# Fitting a minibinder to an anti-sigma factor antagonist

How does a small protein grip a surface that is partly oily and partly charged? This site, on an anti-sigma factor antagonist from Acidobacteriota, mixes leucine, isoleucine and valine with lysine, arginine and aspartate. Covering nonpolar groups is generally favorable, while taking water away from charged ones has a cost.

Target sequence, possibly one domain of the protein: MKFDVLEKGDVTVIQLSGRITLGSGDVKLRDKLVEELEKGKKKIVLDLGEVSFMDSAGLGELVAAYTSAKRHGAQVKLSNLTKKIDDLLDITRLSSVFETYNSTDEAVKSFKG

Starting binder, with 63 residues and three helices: QDLDNLTPKEMAEFMDALMAAFFNKDDGDDDDDEEYRELLRIFLRFLESPEGRRRFLRFLESL

Backbone model:
Amino acid sequence: MKFDVLEKGDVTVIQLSGRITLGSGDVKLRDKLVEELEKGKKKIVLDLGEVSFMDSAGLGELVAAYTSAKRHGAQVKLSNLTKKIDDLLDITRLSSVFETYNSTDEAVKSFKG
Amino acid sequence: QDLDNLTPKEMAEFMDALMAAFFNKDDGDDDDDEEYRELLRIFLRFLESPEGRRRFLRFLESL
Repeated sequence: MKFDVLEKGDVTVIQLSGRITLGSGDVKLRDKLVEELEKGKKKIVLDLGEVSFMDSAGLGELVAAYTSAKRHGAQVKLSNLTKKIDDLLDITRLSSVFETYNSTDEAVKSFKG
Repeated sequence: QDLDNLTPKEMAEFMDALMAAFFNKDDGDDDDDEEYRELLRIFLRFLESPEGRRRFLRFLESL
């Protein structure tokens, strides 16, 4: 799992690429998000456009990210989901947990600044 | 068959099977499609109740 972080105004965009699985060996999403939250970031977009696969541990990472953001008084929104990942969130009934947007720009604009 | 009585380990095994079937159900392979549909039906029945939804979210947070 690779992460790219960029700033669009006061919104922090974390771009994920690869497979969200237990066996990646890289920094976990929850650790990367906590790092940004501890810097005081409050408006987070997770861009999933380069994510093609998730196992149950990967779903756990998304839920953990959401929960951690809530504890820090921050908002996490998802953007750019592939059809497969969007369908995965639907069948697991997690689509109601997350605010999702078709594009990162739409997710960024959804924050009131 | 309800998922209400599964241990966390058994829930993880069920979810791994469901997700493997989900990602392997491609292009009309009847055997994979039938397994996926059966696992999904069991899972969605579990999520019909608020308690099932809360338990599933707690399971995911434990990973």

Every verdict on binding here comes from a calculation on a predicted interface, so neither structures nor outcomes are measured. Mutations are always in the binder, and each variant is built from the running best and compared with it.

## 1. A20L, D31E, R53Q

Binder A20 in helix 1, D31 in a loop and R53 in helix 3 make no lasting contact with the target. What happens with A20L, D31E and R53Q?

Prediction: Binding is expected to stay about the same, and the starting design remains the running best. The replacements also stay clear of the target, which probably explains the indifference.

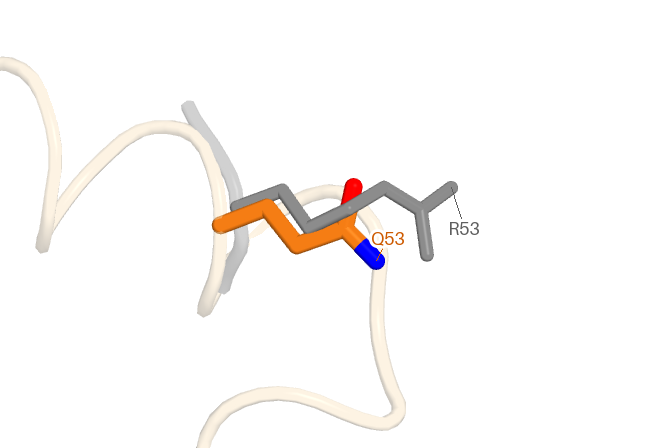
R53Q, with no target residue near enough to draw; close-ups show old side chains in gray, new ones in orange and target residues in blue. The close-ups each come from a single predicted structure, whose polar contacts are dashed; the discussion ignores those that don't recur across predictions.

## 2. F22Q

In helix 1, F22 lies against target K84, D87, L88 and I91, and its backbone hydrogen-bonds to that lysine. What does F22Q do by exchanging the ring for an amide?

Prediction: This variant is predicted to bind worse and is set aside. Q22 hydrogen-bonds to the backbone of target K84, but the ring's packing disappears, and binder Y36 leaves target I91. In this setting, the polar contact apparently cannot repay those losses.

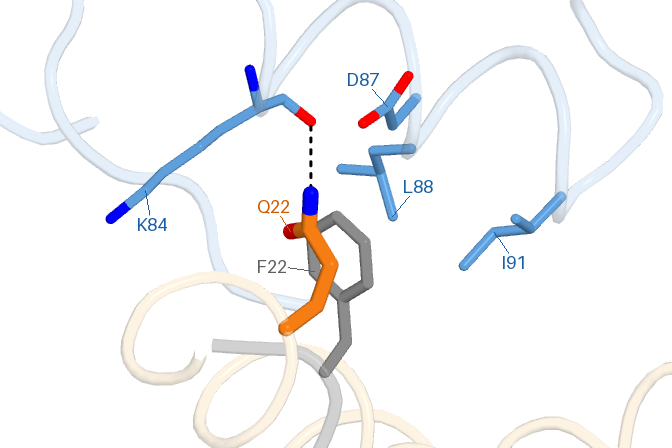
F22Q beside target K84, D87, L88 and I91.

## 3. L60A, E61D, L63H

In helix 3, L60 covers target L59, G60, V63 and L94, while E61 touches target V63 and hydrogen-bonds to target T67. The binder's terminal L63 meets target S56 and A57. How do L60A, E61D and L63H fare?

Prediction: Predicted affinity decreases sharply, and no reliable bound arrangement emerges. Shrinking L60 may uncover a nonpolar patch, though the effects of the three mutations cannot be separated.

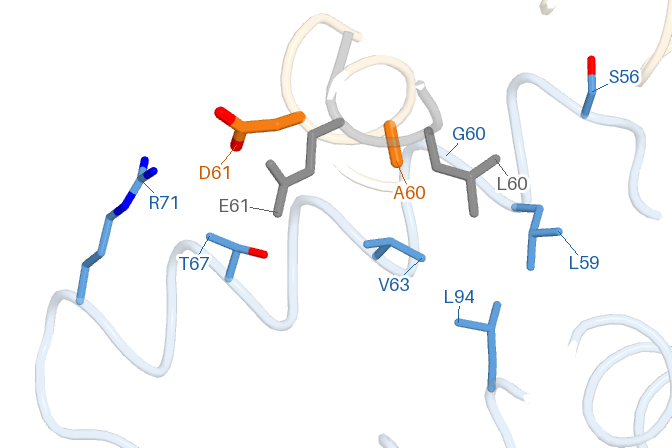
L60A and E61D near target L59, G60, V63, T67 and L94.

## 4. D31E

Loop residue D31 has no steady partner on the target. Does D31E, made alone, matter?

Prediction: It comes out about level in the prediction and is not kept. Glutamate preserves the charge and likewise finds no partner, so the interface presumably feels little difference.

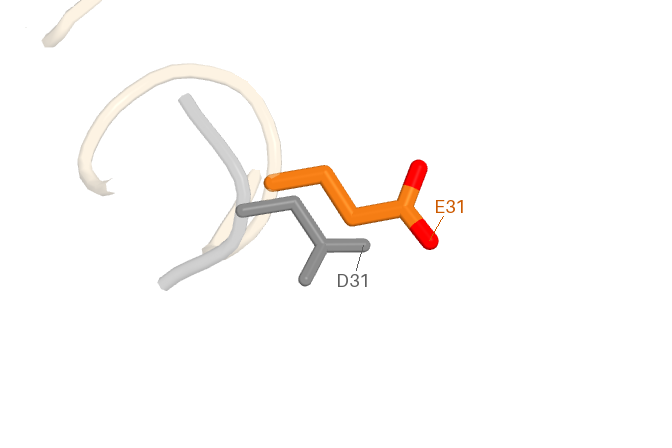
D31E, with no target residue close enough to show.

## 5. F23L

F23, in helix 1, nestles against target F53, K84 and L88. F23L keeps the position hydrophobic. Can leucine stand in for phenylalanine?

Prediction: The mutation is predicted to weaken binding greatly. The binder can no longer be placed with confidence, suggesting that this spot needs the ring's size or flat shape as well as its oiliness.

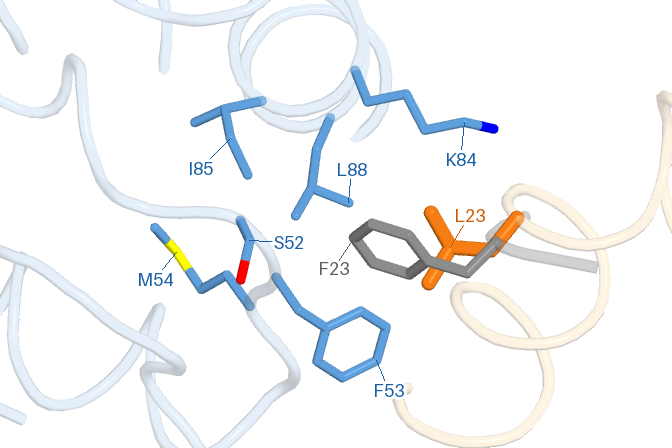
F23L with target F53, K84, I85 and L88.

## 6. M19I, D26A, L57W

M19 in helix 1 contacts target D55, S56, L59 and L88. Binder D26, in a loop, has no regular contact, and L57 in helix 3 only grazes target V63 and L94. What follows from M19I, D26A and L57W?

Prediction: This variant comes out ahead in the prediction and becomes the running best, carrying all three mutations forward. W57 spreads across target V63, Y66, L94 and V97, while I19 meets target F53 and D55. Binder D16 gains a hydrogen bond to the backbone of target S56, though it also nears the like-charged target D55. Tryptophan's broad coverage of nonpolar surface is a plausible reason, but no variant isolates it.

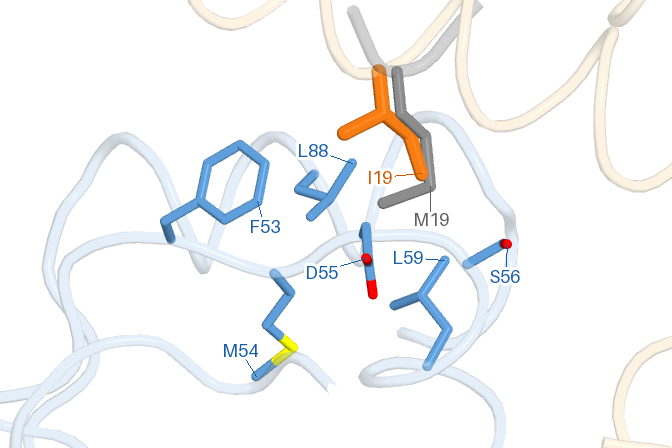
M19I among target F53, D55, S56, L59 and L88.

## 7. M15N, D16H, F22D

Along helix 1, M15 brushes target S56 and T92, D16 hydrogen-bonds to target S56, and F22 covers target K84, D87, L88 and I91. Where do M15N, D16H and F22D lead?

Prediction: The variant is predicted to bind far worse, with no dependable model of the complex. The hydrogen bonds from D16 may be lost, and the new aspartate may be repelled by target D87.

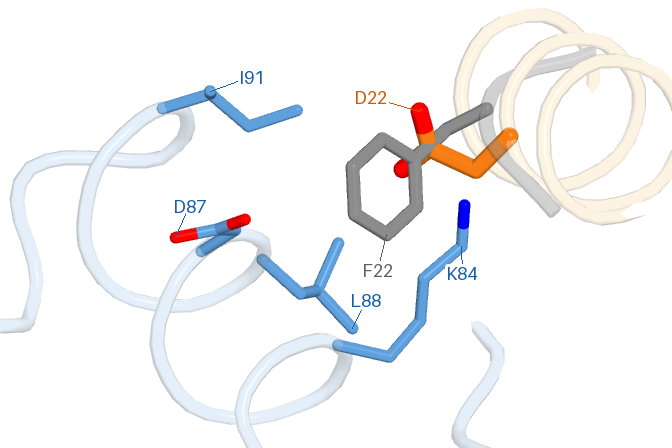
F22D, overlaid on the earlier design's pose, with target K84, D87, L88 and I91.

## 8. F22Q

F22 still rests on target K84, D87, L88 and I91. What does F22Q do in a binder carrying M19I, D26A and L57W?

Prediction: Predicted affinity increases, and F22Q joins the running best. Q22 keeps the backbone hydrogen bond to target K84 and adds one to that lysine's own backbone. Binder I19 picks up target L88 as F23 releases it. Perhaps this repacking makes the ring at position 22 dispensable. The same mutation fell behind in variant 2, so its effect depends on the surrounding sequence.

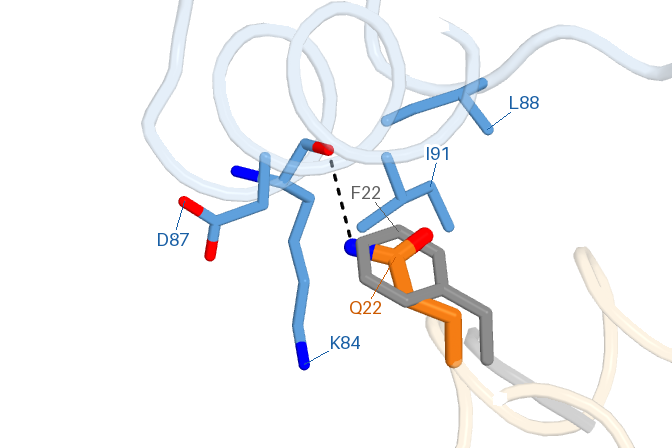
F22Q alongside target K84, D87, L88 and I91.

## 9. L44W, L47D, L60Q

In helix 2, L44 skims target I91 and L47 leans on target T92 and R93. In helix 3, L60 covers target L59, V63 and L94. What comes of L44W, L47D and L60Q?

Prediction: The combination falls far behind in the prediction, and its placement is uncertain. Burying polar groups where L47 and L60 sat is probably costly, even with target R93 near the new aspartate.

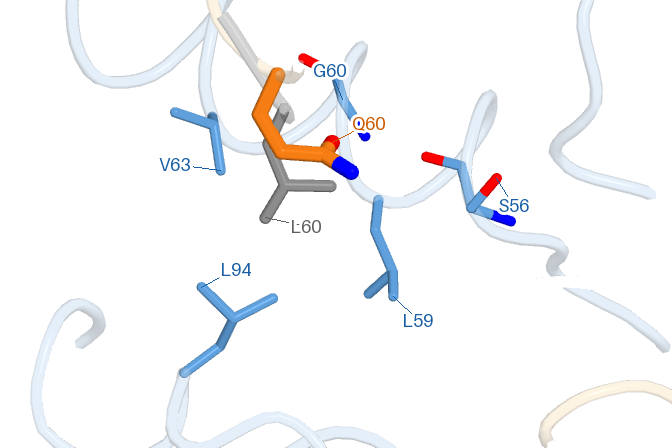
L60Q facing target L59, G60, V63 and L94.

## 10. F43K, L44F, L47I

Also in helix 2, F43 presses on target T92, L44 lightly meets target I91, and L47 contacts target T92 and R93. Do F43K, L44F and L47I help or hurt?

Prediction: Together they are predicted to weaken binding substantially. F44 packs against target I91 and I47 keeps leucine's partners, but K43 makes no stable contact, and Q22 loses its bond to the backbone of target K84. Salt bridges form from binder R41 to target D90 and from binder E48 to target R93, yet apparently fail to offset the losses.

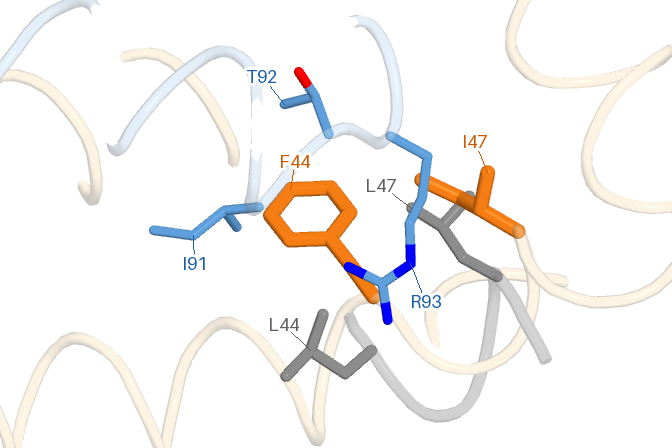
L47I and L44F against target I91, T92 and R93.

## 11. F43P, W57Y, L60V

F43 sits on target T92, W57 spans target V63, Y66, L94 and V97, and L60 meets target L59, V63 and L94. How does the interface respond to F43P, W57Y and L60V?

Prediction: Predicted affinity decreases steeply, leaving no trustworthy bound structure. Proline may disrupt helix 2, and the smaller side chains in helix 3 may cover their patch less fully.

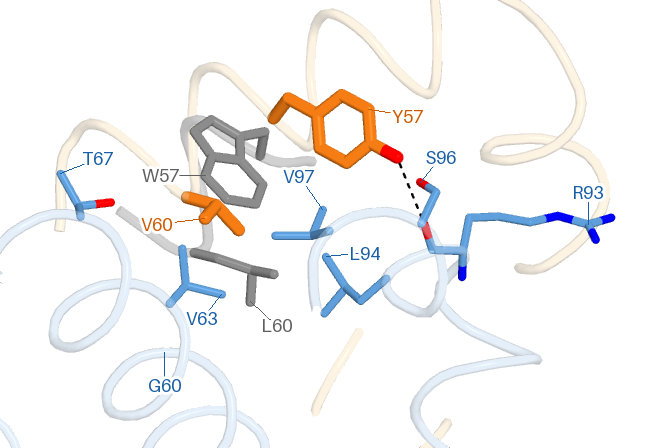
W57Y and L60V near target G60, V63, L94 and V97.

## 12. L40V, L44F, F56Y

In helix 2, L40 rests against target I91, which L44 scarcely reaches. In helix 3, F56 contacts target T92. What is the effect of L40V, L44F and F56Y?

Prediction: This variant is predicted to bind much worse. V40 retains target I91, F44 reaches target I91 and R93, and Y56 adds a hydrogen bond to the backbone of target T92. These local contacts do not explain the decline. Elsewhere, Q22 loses its hydrogen bonds with target K84, which may signal a shift in how the binder sits.

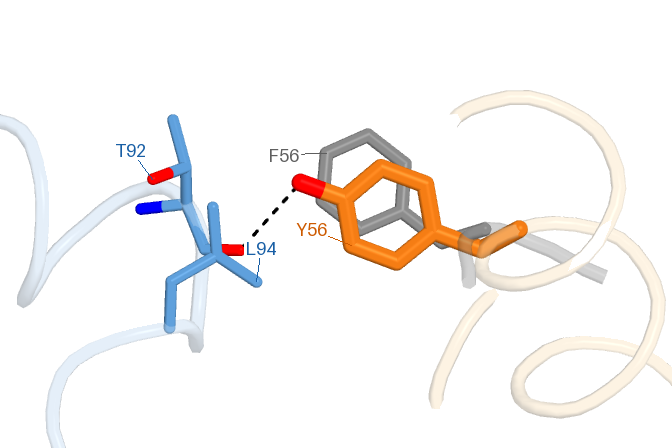
F56Y beside target T92 and L94.

## 13. F23M, Y36F, L60F

F23 now touches target F53, K84 and I85. Binder Y36, in helix 2, just brushes target I91, and L60 lies on target L59, V63 and L94. Do the nonpolar replacements F23M, Y36F and L60F suit these surfaces?

Prediction: They come out far behind in the prediction, without a well-defined complex. Losing the ring at position 23 could suffice, as variant 5 suggests, and F60 might also crowd its patch.

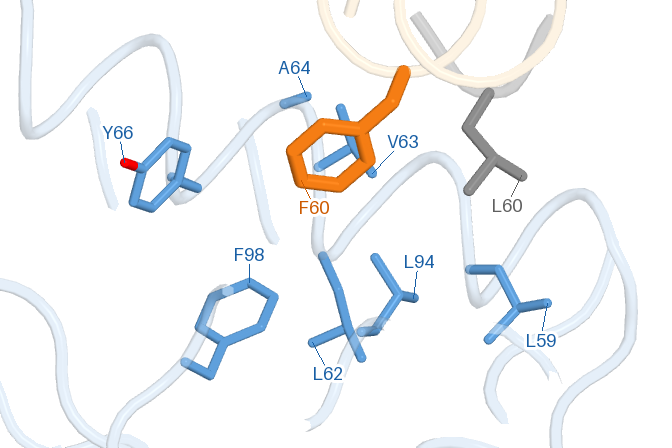
L60F, superimposed on the earlier design's pose, with target L59, V63, Y66 and L94.

## 14. L47W, E48W, F56T

Binder L47 and F56 both meet target T92, and L47 also touches target R93. E48, in helix 2, has no consistent contact. What do L47W, E48W and F56T bring?

Prediction: Much worse binding is predicted, and the binder finds no convincing position. Tryptophan may be too bulky at position 47, while threonine probably cannot replace the packing of F56.

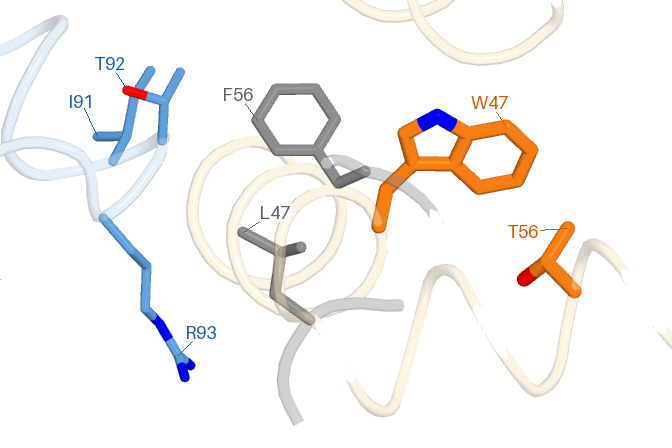
L47W and F56T, laid over the earlier design's pose, with target I91, T92 and R93.

## 15. M15A

M15, in helix 1, makes only glancing contact with target S56 and T92. What happens when M15A trims it to a methyl group?

Prediction: This single mutation is predicted to weaken binding severely, and the bound arrangement becomes uncertain. Such light contacts do not account for that. Methionine may instead support the binder's own helix packing.

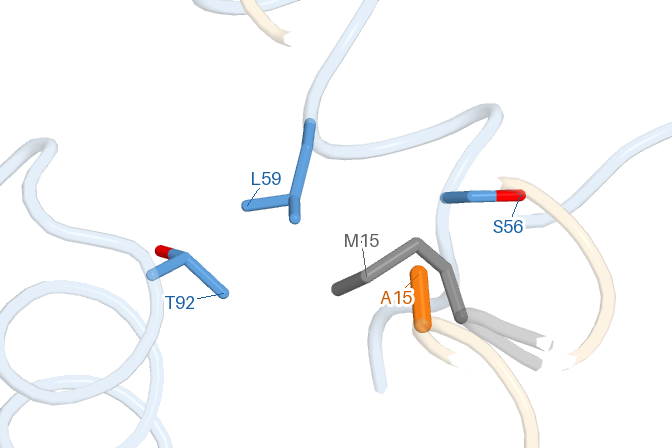
M15A near target S56, L59 and T92.

## 16. D16Y, I19Y, L40Y

D16 hydrogen-bonds to target S56 while sitting near the negative charge of target D55. Binder I19 contacts target F53, D55 and L88, and L40 meets target I91. How do D16Y, I19Y and L40Y compare?

Prediction: Predicted affinity decreases greatly, with no reliable placement on the target. Any relief of charge repulsion is probably outweighed by lost hydrogen bonds or crowding from the large rings.

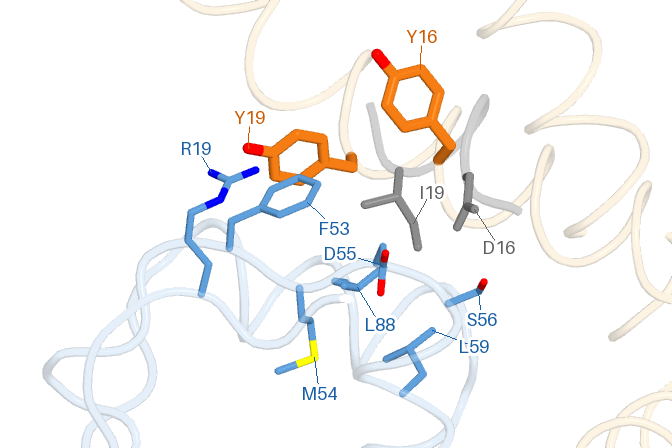
I19Y and D16Y, overlaid on the earlier design's pose, with target F53, D55, S56 and L88.

## What does this target want?

The overall best is variant 8, carrying M19I, F22Q, D26A and L57W. It is predicted to bind far better than the starting design, with moderate confidence in its modelled interface.

Final sequence: QDLDNLTPKEMAEFMDALIAAQFNKADGDDDDDEEYRELLRIFLRFLESPEGRRRFWRFLESL

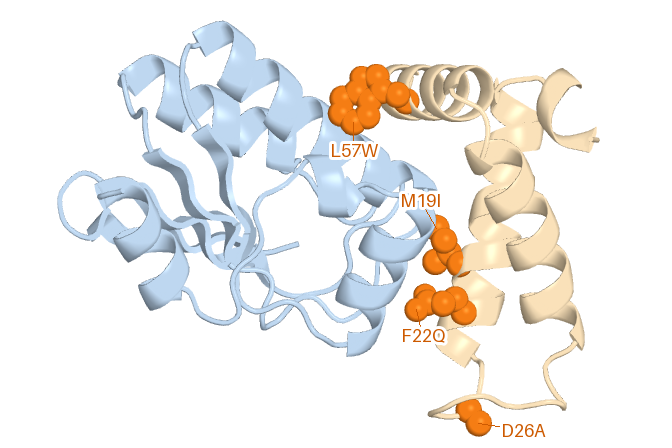
The whole final complex, with the target pale blue, the binder pale orange and side chains that differ from the start as orange spheres.

The predictions favor fitted nonpolar side chains on all three binder helices. In helix 1, that means a ring at F23 against target F53, K84 and I85, a branched I19 beside it, and methionine at position 15. Binder L40, F43, L47 and F56 supply leucines and rings along target I91 to R93. A broad W57 and a medium-sized L60 cover the patch around target V63 and L94. Among these, only F23 and M15 are tested singly; the others rest on combined mutations and modelled contacts.

Polar residues are favored where they have hydrogen-bond partners: D16 with target S56, and Q22 with target K84, the latter only alongside the other retained mutations. The predictions argue against shrinking M15, removing the F23 ring, putting charge or proline into the nonpolar face, and assuming that extra bulk or a new salt bridge will make up for lost packing.